# A helical minibinder against MraZ

The target is the transcriptional regulator MraZ from Actinomycetota: MFLGTTTRTVDDKGRVVLPKLFRGELAPSCVVTKGQDGNLLIYSQEGWNQRAAEVRAGHSRETSAGRRFRRLMFFGAASQQSMDGQGRLTVTPELRNHAGIECGEEVVVVGVDDEIEVWSASAFRSHVEEAENPSPGAEER

The starting binder has 63 residues: MDFLERSILRQARNPPQFDYLLRYIEGSGDPELLEAAKALARKHLGRIRNPESRRLAEAFIAS

The predicted pose of the binder on its target:
Amino acid sequence: MFLGTTTRTVDDKGRVVLPKLFRGELAPSCVVTKGQDGNLLIYSQEGWNQRAAEVRAGHSRETSAGRRFRRLMFFGAASQQSMDGQGRLTVTPELRNHAGIECGEEVVVVGVDDEIEVWSASAFRSHVEEAENPSPGAEER
Amino acid sequence: MDFLERSILRQARNPPQFDYLLRYIEGSGDPELLEAAKALARKHLGRIRNPESRRLAEAFIAS
Repeated sequence: MFLGTTTRTVDDKGRVVLPKLFRGELAPSCVVTKGQDGNLLIYSQEGWNQRAAEVRAGHSRETSAGRRFRRLMFFGAASQQSMDGQGRLTVTPELRNHAGIECGEEVVVVGVDDEIEVWSASAFRSHVEEAENPSPGAEER
Repeated sequence: MDFLERSILRQARNPPQFDYLLRYIEGSGDPELLEAAKALARKHLGRIRNPESRRLAEAFIAS
């Protein structure tokens, strides 16, 4: 279970220090992948195995193209890692491009029970503003 | 809303992310996905307010 919101800086090698409270569940390995809101998702290995099975199964209301896209996003750039001795994970260039994250910039790390979200600071501000003032025709999450 | 549709609408707010998404779809080698994405970009073109993202969407649709 991951809870709470913290700001971190991405270092010059694309690494992010995870909150100490998250590290126990992320050992010995975890997975970082693309989120559908232009963010990143981090799963424990167990959480990854469960969510990957759900993504592979799909659901009845997806089009064929939509199902393939979901699989492409979720699996295509997924990065299985172990935290280093300082509790850092690497955000690969592909994942940084997806999320609009630059080295040296701040990211927001959010625990969402069974997953961790990582957002560029600007994308997170837009996300919060949208939740408070939904756009016309807003999509449900 | 379908994940593809959501991704197009959300990431069009940031031109570099949007450019990356569109190129990722093009590079997938999946013509059915590409056509679906073009149709969604066309459907929502009027809702893409960032001028650079609109130019990216127009080029993507025409490709």

The site on MraZ includes a helix bearing Arg68, Phe69, Leu72 and Met73, and a short stretch from Gln36 to Gly38. Target residues Glu94 to Gly100 form another part of it, as does a helix carrying Ala123, Ser126 and Glu130. The binder meets this surface with three helices.

All structures and binding outcomes here are computed predictions, and experiments might show something different. Each variant makes one or more swaps in the working design, meaning the best binder so far, and is compared with it.

## Around target Phe69 and Asp37

The first swap, Leu4→Gln, appears severely detrimental to predicted binding. Leu4, in the binder's first helix, rests against target Phe69, and with glutamine there the binder can no longer be placed reliably. Glutamine is roughly the size of leucine, so the likely problem is polarity: an amide gives up water to lie against a phenyl ring and gets little in return. Leu4 stays.

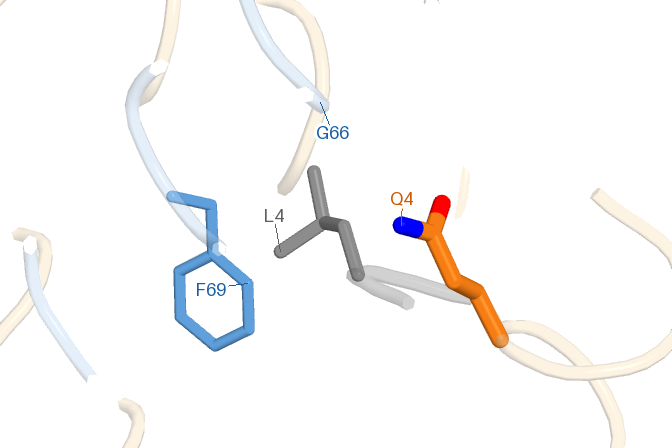
Leu4→Gln laid onto the earlier pose, with the old side chain in gray, the new one in orange, and target Gly66 and Phe69 in blue. In every panel, a dashed line is a polar contact in that particular model; a bond that most other predictions lack is treated as absent in the text.

The variant with Phe3→Leu, Leu4→Val and Gln17→Phe is predicted to be far looser than the working design. Binder Phe3 lies against target Gln36, Phe69 and Arg70, and its neighbor Leu4 shares Phe69. Gln17, in the binder's second helix, hydrogen bonds to the backbone of target Gly38 and His98. The swaps shrink two hydrophobic side chains and replace that amide with a ring that cannot make those bonds. No dependable pose emerges, and any of the three could be responsible.

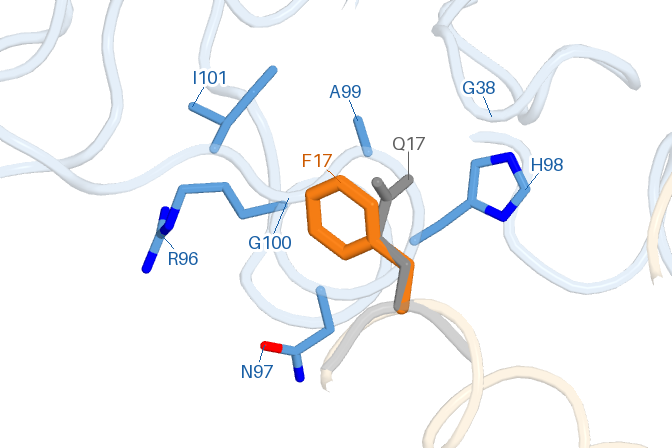
Gln17→Phe superposed on the earlier pose, near target Gly38 and Arg96 through Ile101.

A binder with Arg10→Glu and Leu21→Val is modelled as much weaker than the working design. Binder Arg10 touches target Asp37 and forms a salt bridge with target Glu130, while binder Leu21 meets target Phe69. The variant has no convincing placement. Glutamate would put a negative charge near two acids, and valine has less reach than leucine and suits a helix less well, so both are plausible liabilities. The starting sequence remains the working design.

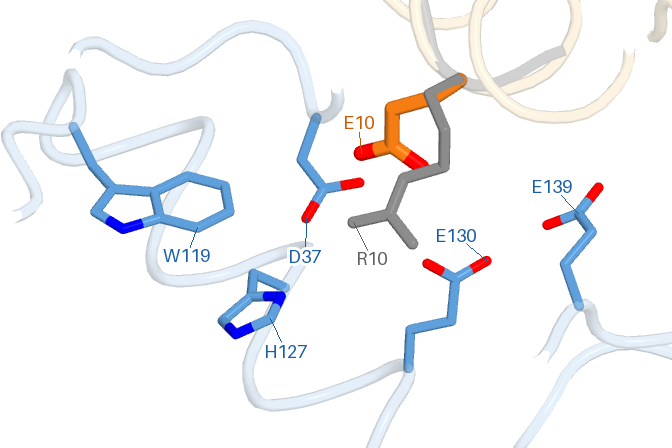
Arg10→Glu overlaid on the earlier pose, with target Asp37, Trp119, His127 and Glu130.

## Target Asn97, His98 and the Ala123 helix

The Tyr20→Glu variant's affinity is estimated to be higher than that of the working design. Tyr20, in the binder's second helix, lies against target Asn97 and His98, whereas glutamate touches only Asn97. Elsewhere, binder Asp2 reaches target Thr63, binder Phe3 gains a backbone hydrogen bond to target Gln36, and binder Tyr24 bonds to the backbone of target Leu72. Binder Arg6 loses its salt bridge to target Asp37. The local contact hardly explains the gain, which may come from the binder settling differently without the bulky ring. Glu20 is carried forward.

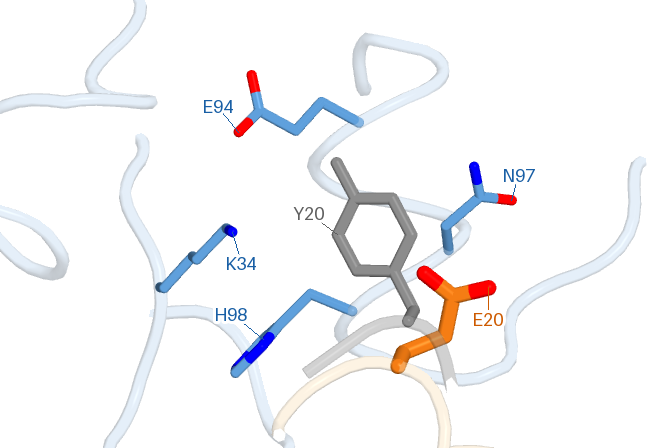
Tyr20→Glu beside target Lys34, Glu94, Asn97 and His98.

Incorporating Gln11→Met, Asn14→Tyr and Glu20→Ser is expected to boost affinity. Binder Gln11 hydrogen bonds to the backbone of target Gln36 and touches Gly38; methionine gives up the bond and fits against target Gln36, Gly38 and His98. In the binder's loop, Asn14 only grazes target Ala123 and Ser126, but tyrosine lies against both and reaches target Asp37 and Trp119. Binder Ser20 bonds to the backbone of target Asn97, while binder Gln17 gains packing against target Gly38 and loses its bond to His98. Broader packing is a reasonable explanation, though no swap can be credited alone. All three enter the working design.

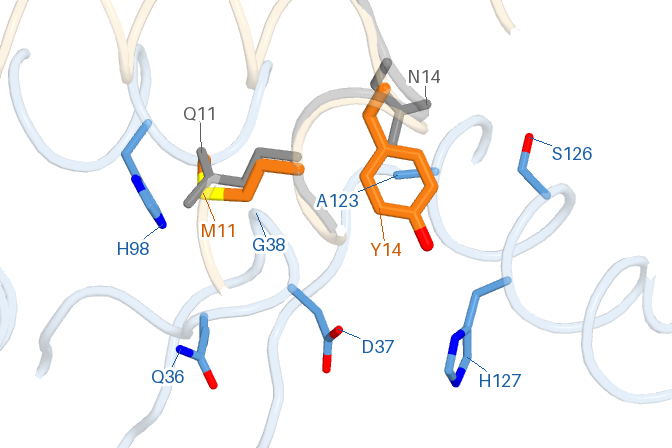
Gln11→Met and Asn14→Tyr among target Gln36, Asp37, Gly38, His98, Ala123 and Ser126.

The pair Asp19→Ala and Ser20→His appears beneficial to predicted binding. Histidine trades serine's backbone bond for a hydrogen bond to target Glu94, and its ring rests on target Asn97 and His98. Binder position 19 has no lasting target contact before or after, although alanine may stabilize the helix. The gain comes despite binder Met11 leaving target Gln36 and binder Arg13 losing a salt bridge to target Asp37. Histidine's mix of packing and polar bonding is an attractive explanation, but the two swaps are not separated. Both are kept.

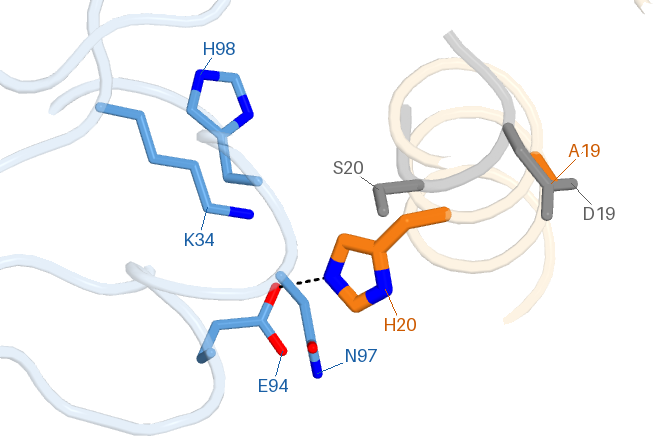
Ser20→His and Asp19→Ala, with target Lys34, Glu94, Asn97 and His98.

Next is Tyr14→Thr, computed to be far looser than the working design. By now binder Tyr14 sits against target Ala123 and Ser126, and with threonine the complex has no well-defined arrangement. A short, branched side chain probably cannot span the distance from the binder's loop to that helix. Tyr14 is retained.

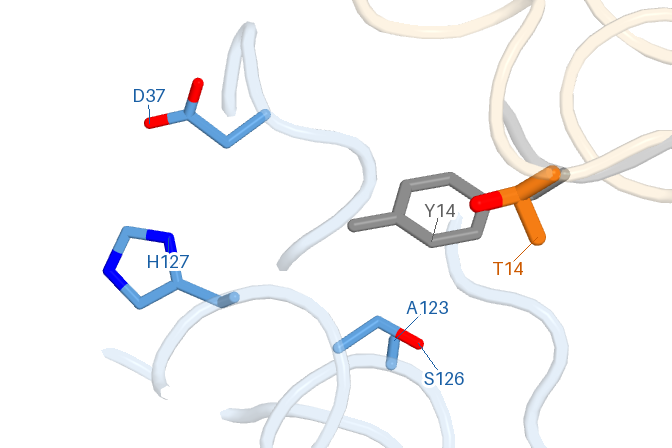
Tyr14→Thr placed on the earlier pose, facing target Asp37, Ala123, Ser126 and His127.

A binder with Pro16→Asn, Gln17→Ala and Tyr24→Met is predicted to be weaker than the working design. Binder Gln17 currently bonds to the backbone of target Gly38 and Ala99 and lies against Ala99 and Gly100; alanine merely brushes target Gly38 and His98. Binder Asn16 skims target Asn97 and Gly100, where proline has no persistent contact. Binder Met24 keeps tyrosine's contact with target Leu72 and adds Phe69 and Met73, and binder Met11 regains target Gln36. The added packing seems not to repay the lost hydrogen bonds, and the swaps are dropped.

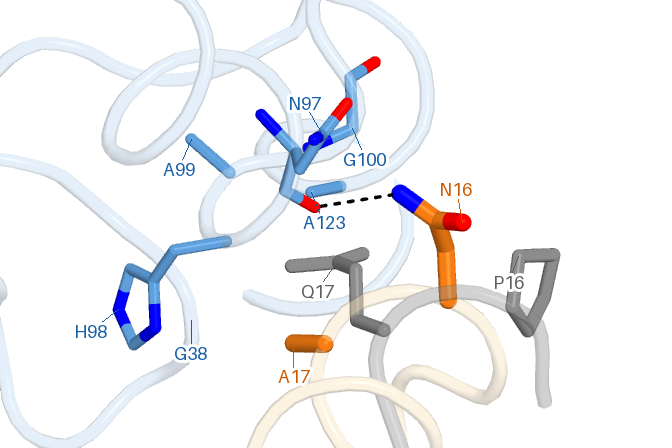
Gln17→Ala and Pro16→Asn near target Gly38 and Asn97 through Gly100.

## The first helix and target Gln36

With Leu4→Phe, Arg10→Leu and Leu33→Phe, affinity is estimated to be far below that of the working design. Binder Leu4 and Leu33, from the first and third helices, both meet target Phe69. Binder Arg10 now runs along target Gln36 and forms a salt bridge with Asp37. The variant cannot be positioned with any certainty. Two extra rings may crowd the space around Phe69, and leucine cannot replace the charge pairing, so either could contribute. None is adopted.

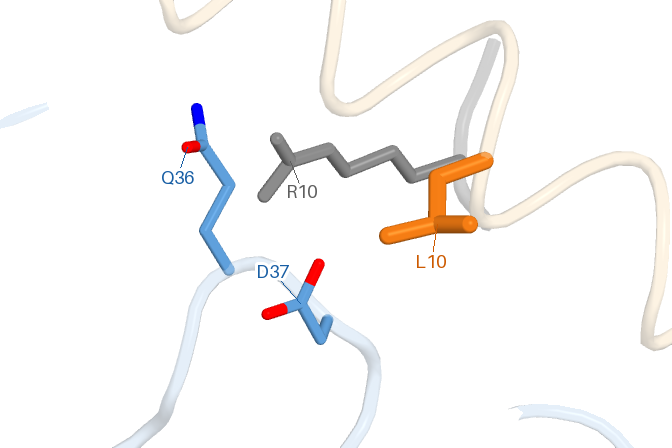
Arg10→Leu laid onto the earlier pose, beside target Gln36 and Asp37.

Incorporating Met1→Asp, Arg6→Thr and His20→Thr is expected to reduce affinity sharply. Binder Met1 has no regular partner on the target, but binder Arg6 leans on target Gln36, and binder His20 engages target Glu94, Asn97 and His98. There is no trustworthy pose from which to read new contacts. Both threonines have less reach than the residues they replace, and their branching near the backbone may weaken the helices. The working design is unchanged.

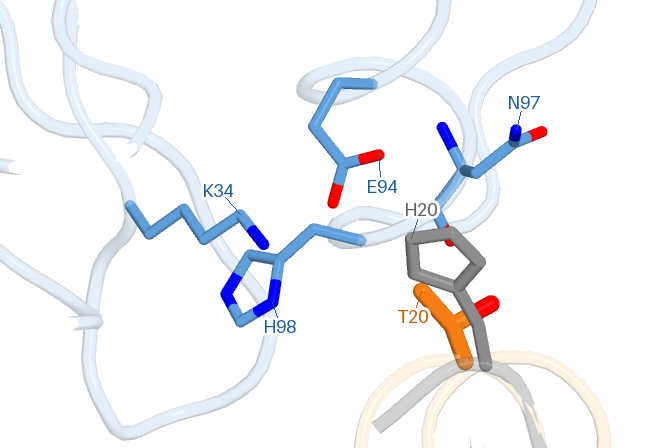
His20→Thr superposed on the earlier pose, with target Lys34, Glu94, Asn97 and His98.

## From target Gly38 to Phe69

On its own, Gln17→Ala appears strongly detrimental to predicted binding. The hydrogen bonds to the backbone of target Gly38 and Ala99 disappear, along with the packing against Ala99 and Gly100, leaving only glancing contact with target Gly38 and His98. This isolates the binder's glutamine as important. Its amide can both donate and accept hydrogen bonds, and it probably has the length needed to bridge two separate stretches of target backbone. Gln17 stays.

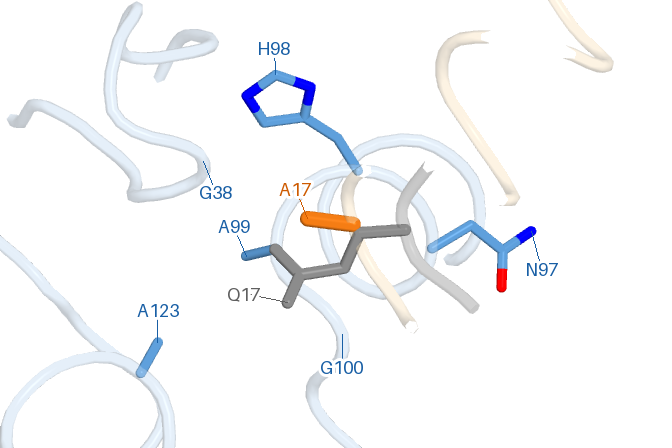
Gln17→Ala opposite target Gly38, His98, Ala99 and Gly100.

The Ile25→Gln variant is modelled as far looser than the working design. Binder Ile25 touches target Phe69 from the second helix, and glutamine leaves the binding mode unresolved. This echoes Leu4→Gln: from either helix, offering an amide to that ring fares badly, which suggests that Phe69 needs nonpolar surroundings. The swap is discarded.

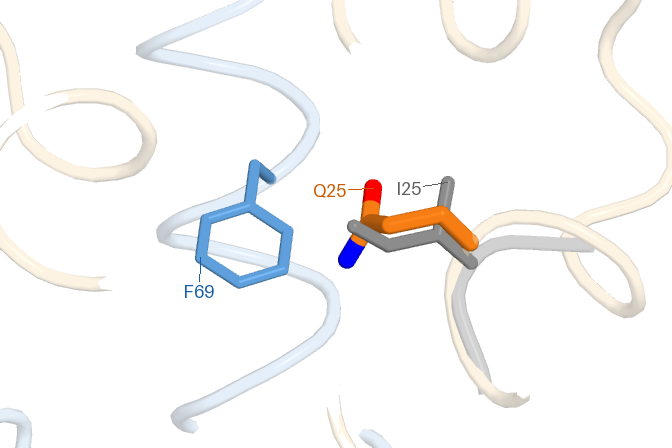
Ile25→Gln overlaid on the earlier pose, next to target Phe69.

A binder with Pro16→Asn, Gln17→Ala and His20→Ser is computed to be much weaker than the working design. Each new residue finds a partner: Asn16 touches target Gly100, Ala17 makes a backbone-to-backbone hydrogen bond with target His98, and Ser20 bonds to target Lys34. Binder Met11 moves from target Gly38 to Gln36 and Met73, and binder Tyr14 picks up Gly38. However, the side-chain bonds of binder Gln17 and His20 are gone, as is binder Phe3's backbone bond to target Gln36. The replacements seem to be worth far less than the originals, and the variant is set aside.

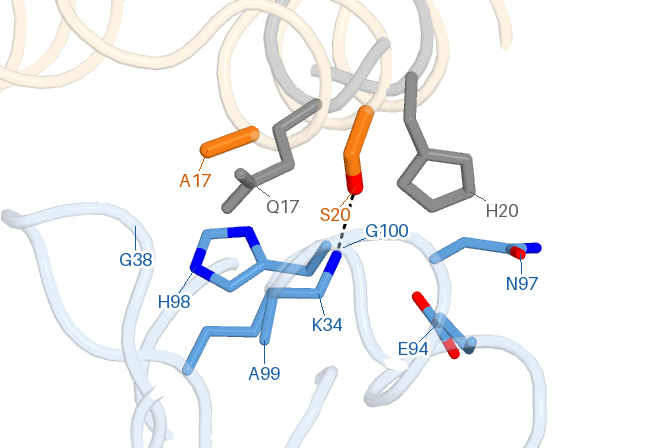
Gln17→Ala and His20→Ser amid target Lys34, Gly38, Glu94 and Asn97 through Gly100.

The Ser7→Asp variant's affinity is estimated to be far lower than that of the working design. Binder Ser7 hydrogen bonds to target Gln36 while touching Phe69; aspartate holds no consistent contact, and the whole binder shifts. Binder Asp2 loses its bond to the backbone of target Thr63, and binder Phe3 loses both its bond to target Gln36 and its contact with Phe69. A small neutral hydroxyl probably fits here where a larger, charged group is too costly to bury. Ser7 remains.

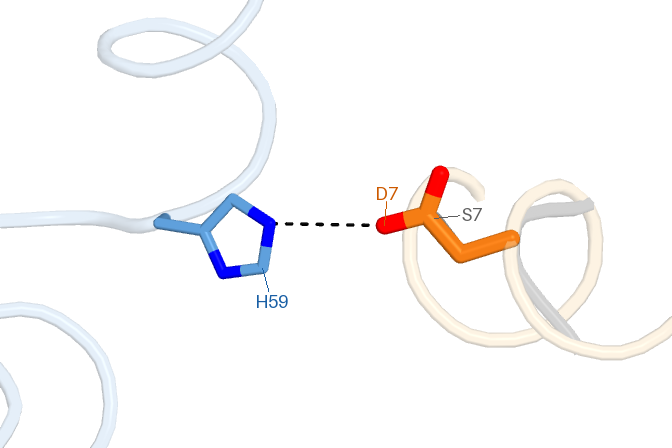
Ser7→Asp with the old binder laid onto the new pose, shown with target His59.

Incorporating Pro16→Asn and Gln17→Ala is predicted to reduce affinity greatly. Neither residue at binder position 16 holds on to the target, and Ala17 again only skims target Gly38 and His98 in place of glutamine's hydrogen bonds. Asparagine therefore offers no evident rescue, and the pair is dropped. The same pair fares less badly when Tyr24→Met accompanies it, suggesting that methionine's wider packing helps in that background.

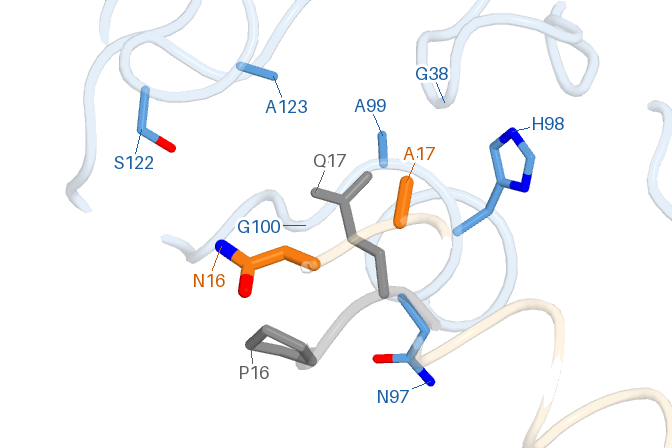
Gln17→Ala and Pro16→Asn with target Gly38, Asn97 through Gly100, Ser122 and Ala123.

## Along target Phe69, Leu72 and Met73

The combination of Leu4→Phe, Arg6→Phe and Leu21→Tyr appears highly detrimental to modelled binding. Binder Leu4 and Leu21 both contact target Phe69, and binder Arg6 lies along target Gln36. With three aromatic replacements, no credible complex is obtained. Crowding is a plausible cause, and tyrosine also brings a hydroxyl into a nonpolar cluster. Both smaller and larger residues at binder positions 4 and 21 have now fared poorly, though always alongside other swaps. The working design stands.

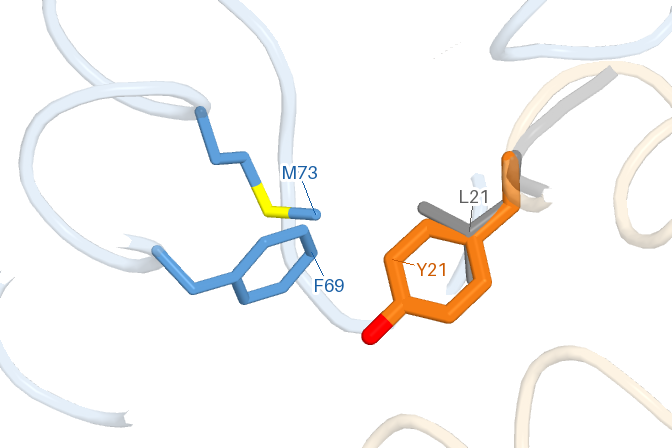
Leu21→Tyr placed on the earlier pose, against target Phe69 and Met73.

The variant with Phe3→Met, Leu9→Glu and Ile25→Trp is expected to be far looser than the working design. Binder Phe3 spans target Gln36, Phe69, Arg70 and Met73, binder Ile25 meets Phe69, and binder Leu9 has no stable target contact. The variant's position on the target is uncertain. Flexible methionine may be a poor substitute for the flat ring, tryptophan may be too large, and glutamate could affect the binder's own fold. None of them is carried forward.

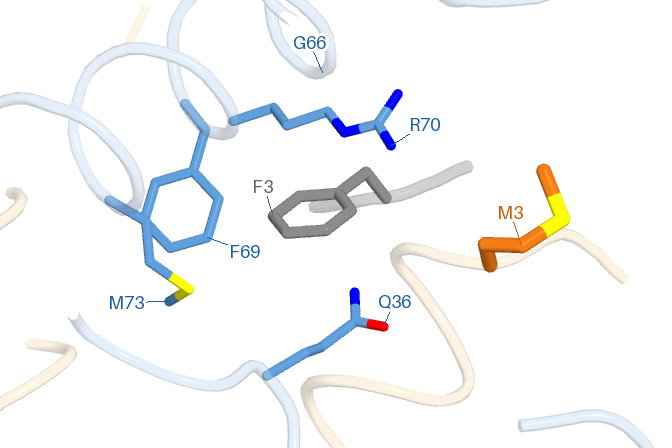
Phe3→Met laid onto the earlier pose, among target Gln36, Gly66, Phe69, Arg70 and Met73.

A binder with His20→Tyr and Tyr24→Ile is predicted to be weaker than the working design. Tyrosine at binder position 20 touches target Glu94 and Asn97, but lacks histidine's hydrogen bond and its contact with target His98. At binder position 24, the packing against target Leu72 dwindles to faint contact with Lys34, Leu72 and Glu94. Both swaps give something up, so the cost may be shared, and neither is kept.

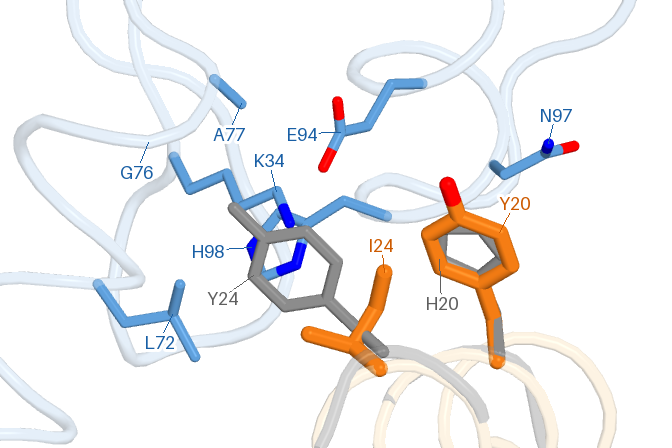
His20→Tyr and Tyr24→Ile near target Lys34, Leu72, Glu94, Asn97 and His98.

With Met11→Arg, Tyr14→Asn and Tyr24→Met, affinity is estimated to be much lower than that of the working design. Arginine exchanges methionine's packing against target Gly38 and His98 for hydrogen bonds to the backbone of target Gln36 and Asp37. Asparagine loses tyrosine's hold on target Ala123 and Ser126, while binder Met24 again reaches target Phe69, Leu72 and Met73. Target Gln36 also loses the packing of binder Arg6 and the bond from binder Ser7, and binder Gln17 loses its bond to target Ala99. The losses probably outweigh the new contacts, consistent with the earlier cost of replacing Tyr14 alone. The variant is not adopted.

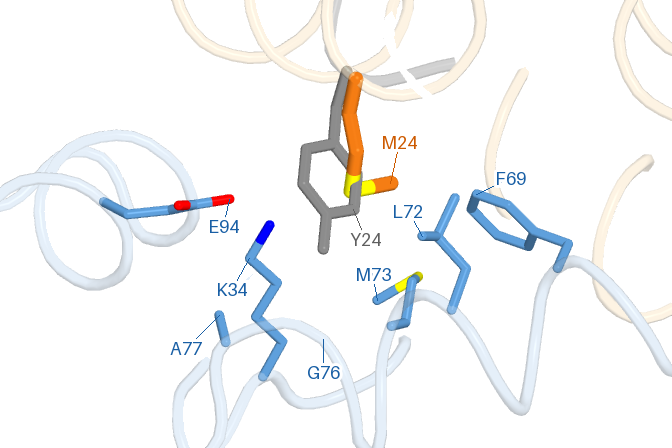
Tyr24→Met with target Lys34, Phe69, Leu72, Met73 and Glu94.

## The whole interface

The best design carries Gln11→Met, Asn14→Tyr, Asp19→Ala and Tyr20→His, and its predicted binding is far better than that of the starting binder.

Its sequence is: MDFLERSILRMARYPPQFAHLLRYIEGSGDPELLEAAKALARKHLGRIRNPESRRLAEAFIAS

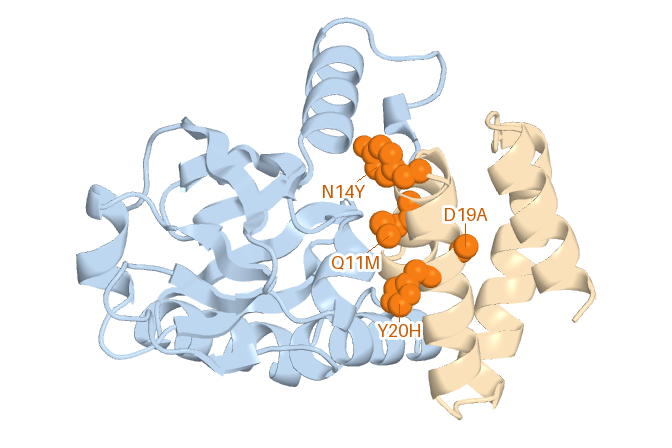
The final complex, with the target in pale blue, the binder in pale orange, and the side chains that differ from the start as orange spheres.

The predictions favor a close-fitting nonpolar cluster around target Phe69, built from binder Phe3, Leu4, Leu21, Ile25 and Leu33. Glutamine at position 4 or 25 is enough to undo the modelled complex. Resizing these side chains also looks risky, although that evidence comes from combined swaps. Nearby, target Leu72 is covered by binder Tyr24; methionine is a possible alternative, but is never tried alone.

Around this cluster, the predictions favor specific polar partners. The clearest are a small, neutral serine at binder position 7 for target Gln36, and glutamine at position 17 for the backbone of target Gly38 and Ala99. Histidine at binder position 20, bonding to target Glu94, has support only from combined swaps. Binder Arg10 pairs with target Asp37, binder Asp30 and Glu32 with target Arg68, and binder Asp2 with target Thr63, though none is tested individually.

Finally, the predictions favor side chains with enough reach to widen the packing: tyrosine at binder position 14 against target Ala123 and Ser126 and, less certainly, methionine at position 11 against target Gly38 and His98. They argue against shortening the binder's side chain at 14 or 17, placing an acid at 7, or bringing amides into the cluster around target Phe69.